# Editing a minibinder against an HTH LytTR-type domain

The target is an HTH LytTR-type domain-containing protein from Eubacteriales.

Target sequence: MTQTSISRRKNTVFFRKDGRIILLDIHDIIYIEHHSRTIFLHTVRGVFLIPYMTLCAIHERLGNDFLCQCHKSYLVNPIYVEQFIRSRNVIILKNYFGNVSVGRHYRKSFLENMHYN

Starting binder: GEEEQEEAMYQKAGEVAEQQGRSQDEVYALFLLYVKYPEILEEAKRRYPNFDKLSPSEQERILEELFAEKRRRANQ

Backbone model:
């Protein structure tokens, strides 16, 4: 039996998997990707998998004060945004952590978030 | 197309999960990791020739550590 759960208290994220409890700071989370029923939690410490979880569910569990939804499949931590390429609707992440697409329905709210943060 | 490939992979994950007494969704998540990051999987198999015989938890822990190593190297 596999048990995977994630929760947050203040700035600490509790990730439980297979009898392990991993403590992360919210500032360790770079972005979150949902693909085909699965959450890919991208952190400075690596990528952790959460089977069978939606983007909406993990956003609610972690809160929206440090993660901004930028795509139907992506939440991004604004502190890791290096550049936004407007012509391609692509976020370039700091420190070669990759890039993340911005969906058309999320562009305005994403840009507003970056302005006021 | 990609949807048909993902559905076939999900069904295959179910077969593997039943044989191993595991969650289909957990096995499927690992298959997705293998498809999205084949270079990490290849490194895991190179370092651990018996990788495929390790428990799912051990396999995932190894993959997590290899991702962490890759990110540390990118930050240097």
């Amino acid at each position: 039996m596999t048990q995977t759960s994630i929760s947050r208290r203040k700035n600490t994220v509790f990730f439980r998997k297979d009898g392990r409890i991993i403590l992360l700071d919210i500032h360790d989370i770079i972005y979150i990707e949902h693909h085909s029923r699965t959450i890919f939690l991208h952190t400075v410490r690596g990528v952790f998998l959460i089977p069978y979880m939606t983007l909406c569910a993990i956003h609610e569990r972690l809160g929206n004060d440090f993660l901004c939804q930028c795509h139907k499949s992506y939440l991004v931590n604004p502190i890791y945004v290096e550049q936004f390429i407007r012509s391609r609707n692509v976020i370039i992440l700091k420190n070669y952590f990759g890039n993340v697409s911005v969906g058309r329905h999320y562009r305005k709210s994403f840009l507003e978030n970056m302005h006021y943060n | 197309g990609e949807e048909e490939q993902e559905e076939a992979m999900y069904q295959k994950a179910g077969e593997v999960a039943e044989q191993q007494g595991r969650s289909q969704d957990e096995v499927y998540a690992l298959f997705l990791l293998y498809v999205k990051y084949p270079e990490i999987l290849e490194e895991a198999k190179r370092r651990y020739p018996n990788f495929d015989k390790l428990s799912p938890s051990e396999q995932e822990r190894i993959l997590e550590e290899l991702f962490a190593e890759k990110r540390r190297r990118a930050n240097q």

All structures and binding effects here are computed estimates that would need confirming by experiment.

## 1. Glu7 to Tyr

The binder's Glu7, in helix 1, only grazes target Arg37. Predicted affinity after the edit is sharply reduced, and no reliable binding mode emerges. Losing a negative charge near the arginine may matter, though so faint a contact hardly explains the drop.

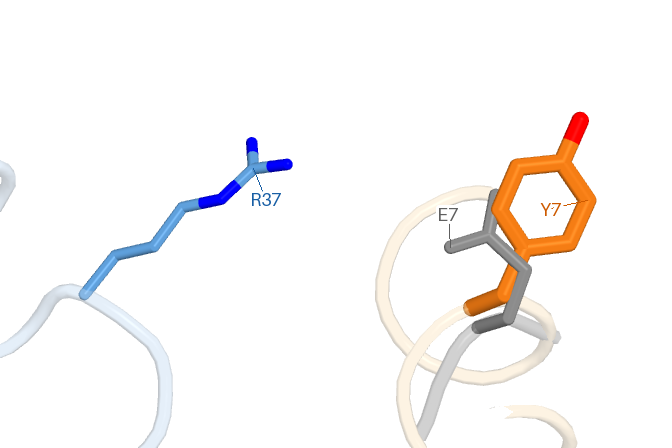
Glu7 to Tyr beside target Arg37, with the old side chain gray, the new one orange and target residues blue. Here and below, any dashes link polar atoms that lie close in one sampled model; the discussion ignores those that don't recur across predictions.

## 2. Arg71 to Phe

In binder helix 4, Arg71 hydrogen-bonds to target His42 and the Thr43 backbone, and rests against Phe97. Owing to this edit, the modelled complex weakens greatly, and its arrangement becomes uncertain. Phenylalanine can make neither hydrogen bond, which is the likely cost.

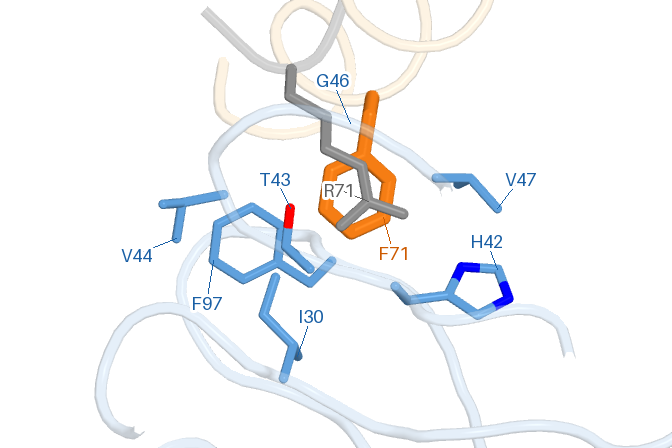
Arg71 to Phe, with target His42, Thr43 and Phe97.

## 3. Phe67 to Leu

Binder Phe67, in helix 4, lies against target Gly46 and Val47. In silico, leucine should leave affinity about the same, so the starting design remains the running best. Leu67 just brushes Val47, while binder Glu6 loses its hydrogen bond to target His35 and binder Ala29 leaves target Thr38. A smaller hydrophobic group apparently suffices.

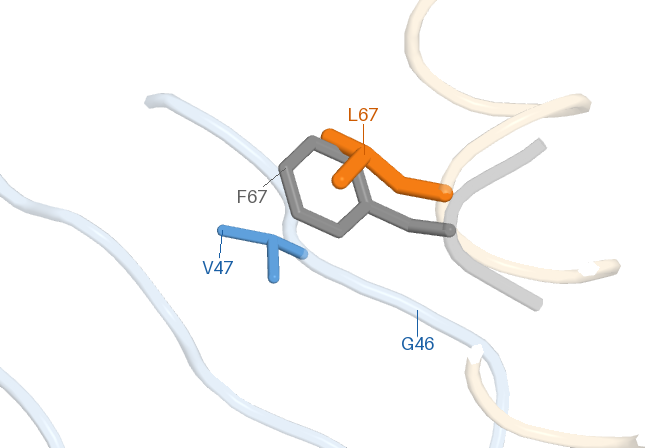
Phe67 to Leu, with target Gly46 and Val47.

## 4. Leu32 to Val

From binder helix 2, Leu32 contacts target His35, Ser36 and Phe40. Predicted affinity with valine is reduced, and the binder's placement is unreliable. Valine is shorter and less suited to helices, so it may fail to fill this space.

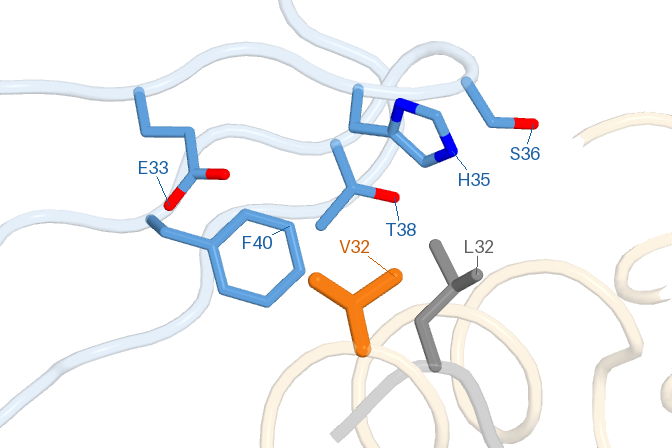
Leu32 to Val, with target His35, Ser36 and Phe40.

## 5. Leu33 to Asn

The binder's Leu33, also in helix 2, sits against target Leu49. With asparagine, the computed complex weakens severely and has no dependable geometry. A polar amide is probably a poor partner for this greasy strand surface.

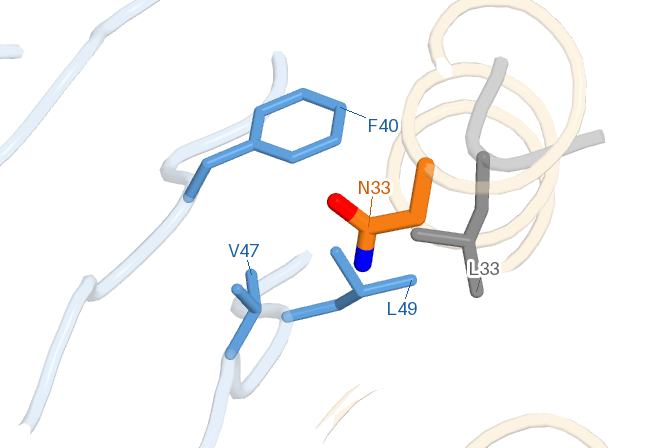
Leu33 to Asn, overlaid on the earlier design's pose, with target Phe40, Val47 and Leu49.

## 6. Tyr10 to Glu

Tyr10, in binder helix 1, leans on target Arg37. In silico, glutamate should lower affinity substantially, with no convincing pose. A salt bridge might look attractive here, but the arginine seems to prefer a broad ring to lie against.

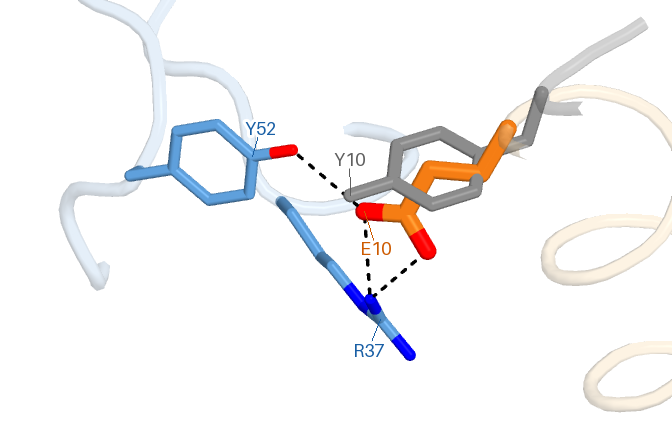
Tyr10 to Glu, with target Arg37 and Tyr52.

## 7. Asn75 to Leu

Near the end of binder helix 4, Asn75 touches target Phe97. Predicted affinity after the edit is improved, and this variant becomes the running best.

Leu75 contacts both Asn95 and Phe97, plausibly covering the aromatic ring better than an amide can. Elsewhere, binder Glu26 meets target Pro51, binder Leu33 reaches target Phe40, and binder Tyr37 hydrogen-bonds to target His42.

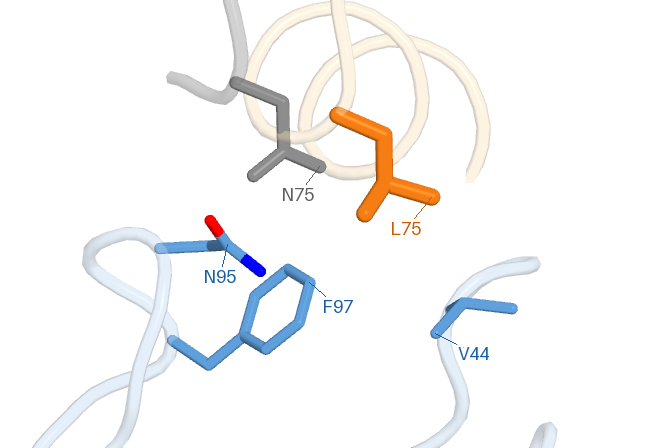
Asn75 to Leu, with target Val44, Asn95 and Phe97.

## 8. Arg71 to Tyr

In the running best, binder Arg71 keeps its hydrogen bonds to target His42 and Thr43 and lies against Val44 and Phe97. Owing to the tyrosine, the modelled complex weakens drastically and cannot be placed with confidence. Both aromatics fare badly, suggesting that one hydroxyl cannot replace arginine's flexible reach and multiple donors.

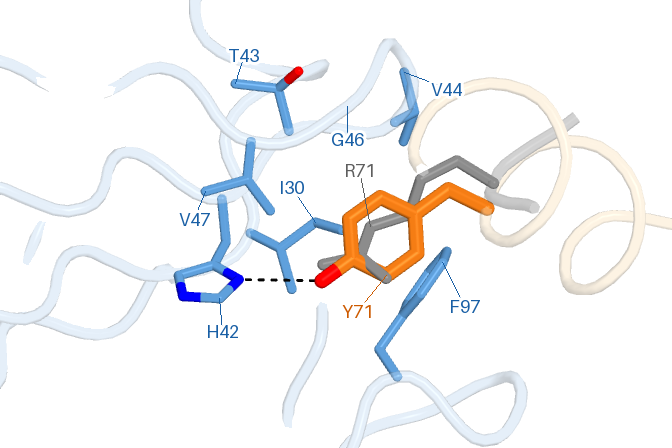
Arg71 to Tyr, with target His42, Thr43, Val44 and Phe97.

## 9. Phe31 to Tyr

Binder Phe31, in helix 2, has no lasting contact with the target. In silico, tyrosine should raise affinity, and it joins Leu75 in the running best. Tyr31 makes no steady contact either, and binder Tyr37 stops resting on target Phe40. The contacts do not explain the gain, which may arise within the binder.

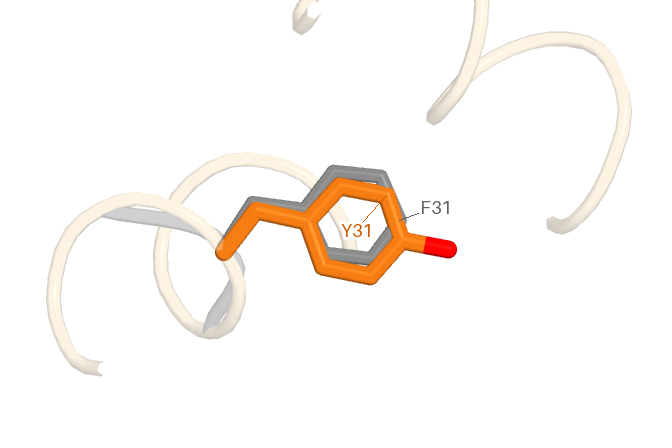
Phe31 to Tyr, with no target residue close enough to draw.

## 10. Ala29 to Glu

Ala29, in binder helix 2, nestles against target Thr38, Leu49 and Pro51. Predicted affinity with glutamate is greatly reduced, and no trustworthy complex appears. This snug, largely nonpolar spot probably cannot take a long, charged side chain.

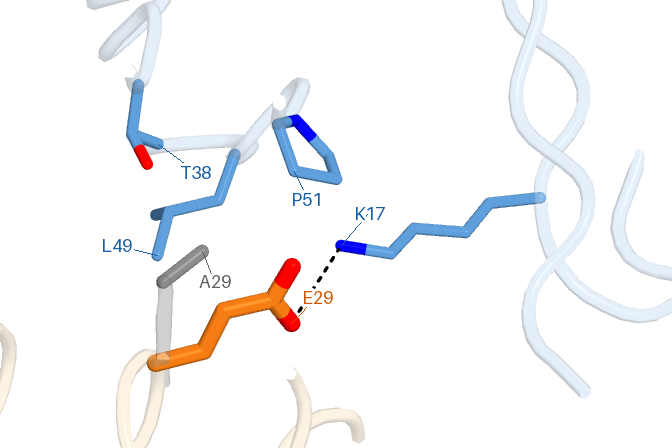
Ala29 to Glu, with target Thr38, Leu49 and Pro51.

## 11. Arg61 to His

Binder Arg61, in helix 4, lies against target Arg20 despite their like charges. Owing to this edit, the computed complex weakens. His61 still touches Arg20, and binder Ser57 gains a hydrogen bond to target Asp18, so the contacts offer no clear explanation. Removing an apparent repulsion does not necessarily help.

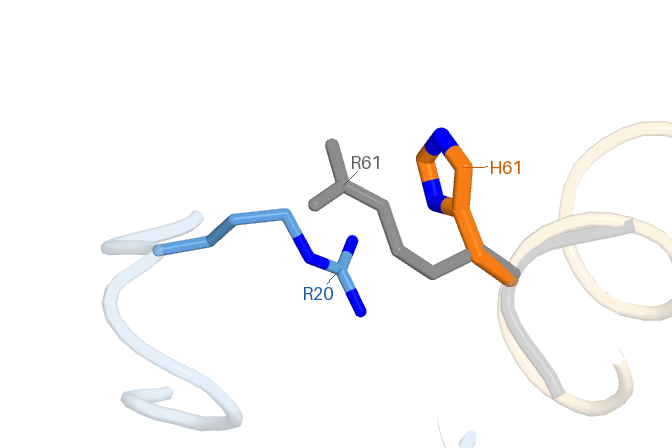
Arg61 to His beside target Arg20.

## 12. Ala29 to Lys

This variant puts the opposite charge at binder Ala29, whose methyl touches target Thr38, Leu49 and Pro51. In silico, lysine should lower affinity steeply, leaving the pose in doubt. Since both charges do poorly, the likely problem is bulk or burying any charge.

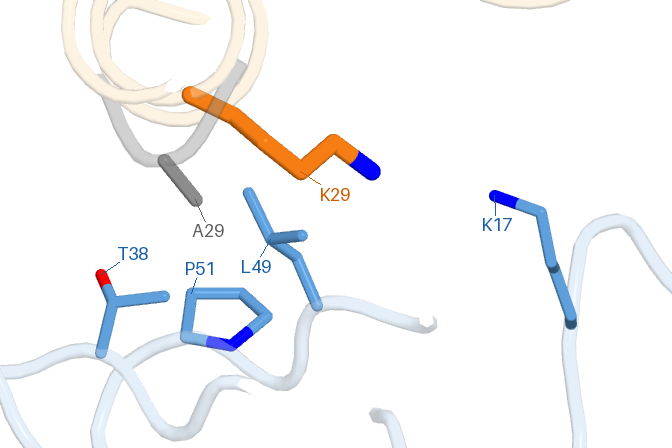
Ala29 to Lys, with target Lys17, Thr38, Leu49 and Pro51.

## 13. Asp25 to Leu

Early in binder helix 2, Asp25 rests on target Tyr52. Predicted affinity with leucine is much reduced, with no settled binding mode. Aspartate often stabilizes a helix's first turn and may also benefit from nearby target Arg37, but the Tyr52 contact alone does not explain the loss.

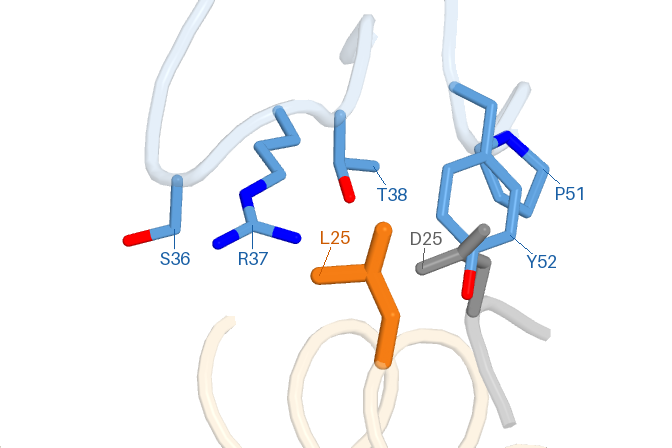
Asp25 to Leu, with target Arg37 and Tyr52.

## 14. Lys36 to Arg

Binder Lys36, in helix 2, forms a salt bridge with target Glu33 and lies on Phe40. With arginine, the modelled complex weakens markedly.

Arg36 keeps both interactions, and binder Tyr37 gains a hydrogen bond to target Glu33 and packing against Phe40 and His42. However, binder Glu6 loses its bond to target His35, and binder Arg61 no longer packs against target Arg20. The larger head group may shift the binder, although these changes do not clearly account for so large a drop.

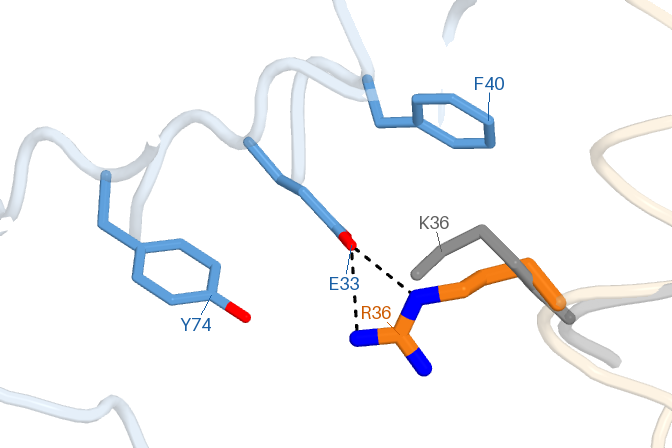
Lys36 to Arg, with target Glu33 and Phe40.

## 15. Phe67 to Arg

Binder Phe67 still covers target Gly46 and Val47. In silico, arginine should lower affinity dramatically, and no credible pose is found. Given that leucine is tolerated, this patch seems to need nonpolar character more than a ring.

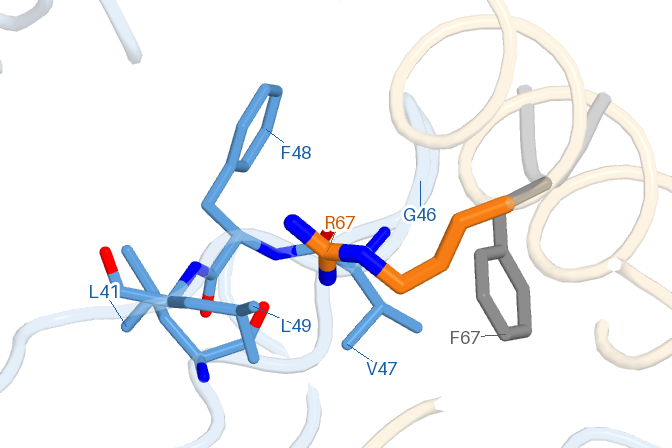
Phe67 to Arg, overlaid on the earlier design's pose, with target Gly46 and Val47.

## 16. Ala68 to Val

Ala68, in binder helix 4, only skims target Arg45 and Gly46. Predicted affinity after the edit is heavily reduced. Val68 presses on Arg45, while binder Arg61 moves away from target Arg20. The branched side chain may push the helix out of position.

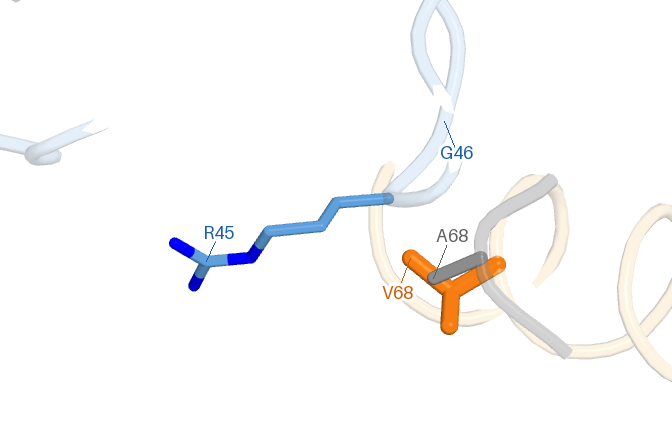
Ala68 to Val, with target Arg45 and Gly46.

## 17. Lys36 to Leu

Binder Lys36 pairs with target Glu33 and rests on Phe40. Owing to the leucine, the computed complex weakens severely and its geometry becomes unreliable. Leucine cannot form the salt bridge, but arginine keeps it and also does badly, so lysine's charge and slim shape probably both matter.

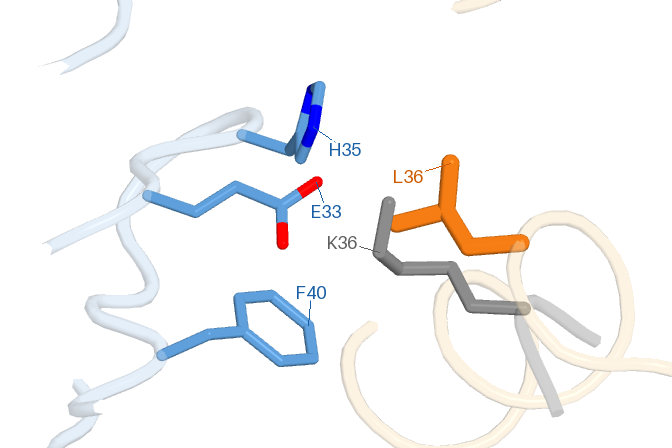
Lys36 to Leu, with target Glu33, His35 and Phe40.

## 18. Ser57 to Lys

In binder helix 4, Ser57 makes only glancing contact with target Asp18. In silico, lysine should raise affinity, and this variant becomes the running best. Lys57 reaches Asp18 and lies against it without forming a salt bridge. Its positive charge may ease the repulsion between that aspartate and binder Glu26 and Glu60.

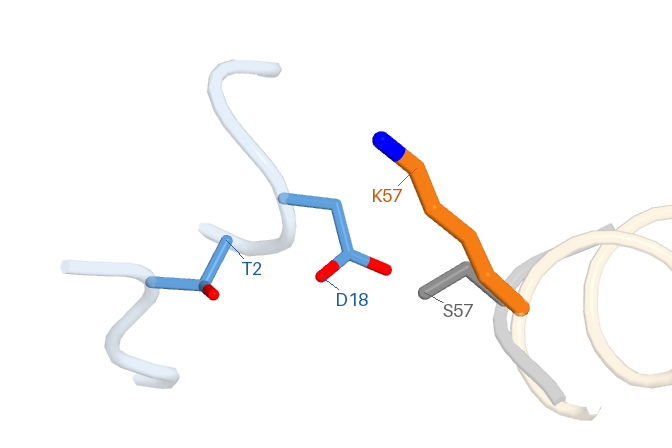
Ser57 to Lys, with target Thr2 and Asp18.

## What this target wants from a binder

The best design overall carries Asn75 to Leu, Phe31 to Tyr and Ser57 to Lys. It is predicted to bind far better than the start, with a confidently modelled interface.

Final binder: GEEEQEEAMYQKAGEVAEQQGRSQDEVYALYLLYVKYPEILEEAKRRYPNFDKLSPKEQERILEELFAEKRRRALQ

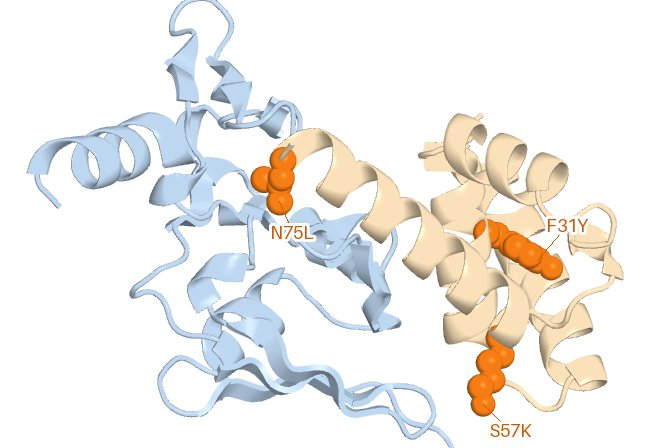
The final complex, with the target pale blue, the binder pale orange and side chains that differ from the start as orange spheres.

Binder helices 2 and 4 carry most of the interface. In helix 2, the predictions favor a small Ala29 against target Thr38 and Leu49, Leu32 by His35 and Ser36, and Leu33 on Phe40 and Leu49. They also favor Asp25 by target Tyr52, lysine specifically at binder position 36 for target Glu33, and Tyr31 away from the interface.

In helix 4, they favor Arg71 donating hydrogen bonds to target His42 and Thr43, Phe or Leu at binder position 67 beside target Val47, and hydrophobic Leu75 on target Phe97. Binder Lys57 suits target Asp18, and binder Arg61 is preferred to histidine. The salt bridges from binder Glu60 and Glu64 to target Lys17 and Arg20 persist, though no edit tests them. In helix 1, keeping Glu7 and Tyr10 near target Arg37 is favored.

The predictions argue against extra bulk at binder positions 29 and 68, polar or charged groups at 33 and 67, and aromatics at 71. Even conservative edits at 32 and 36 are predicted to weaken binding, and an added contact is no guarantee of a better design.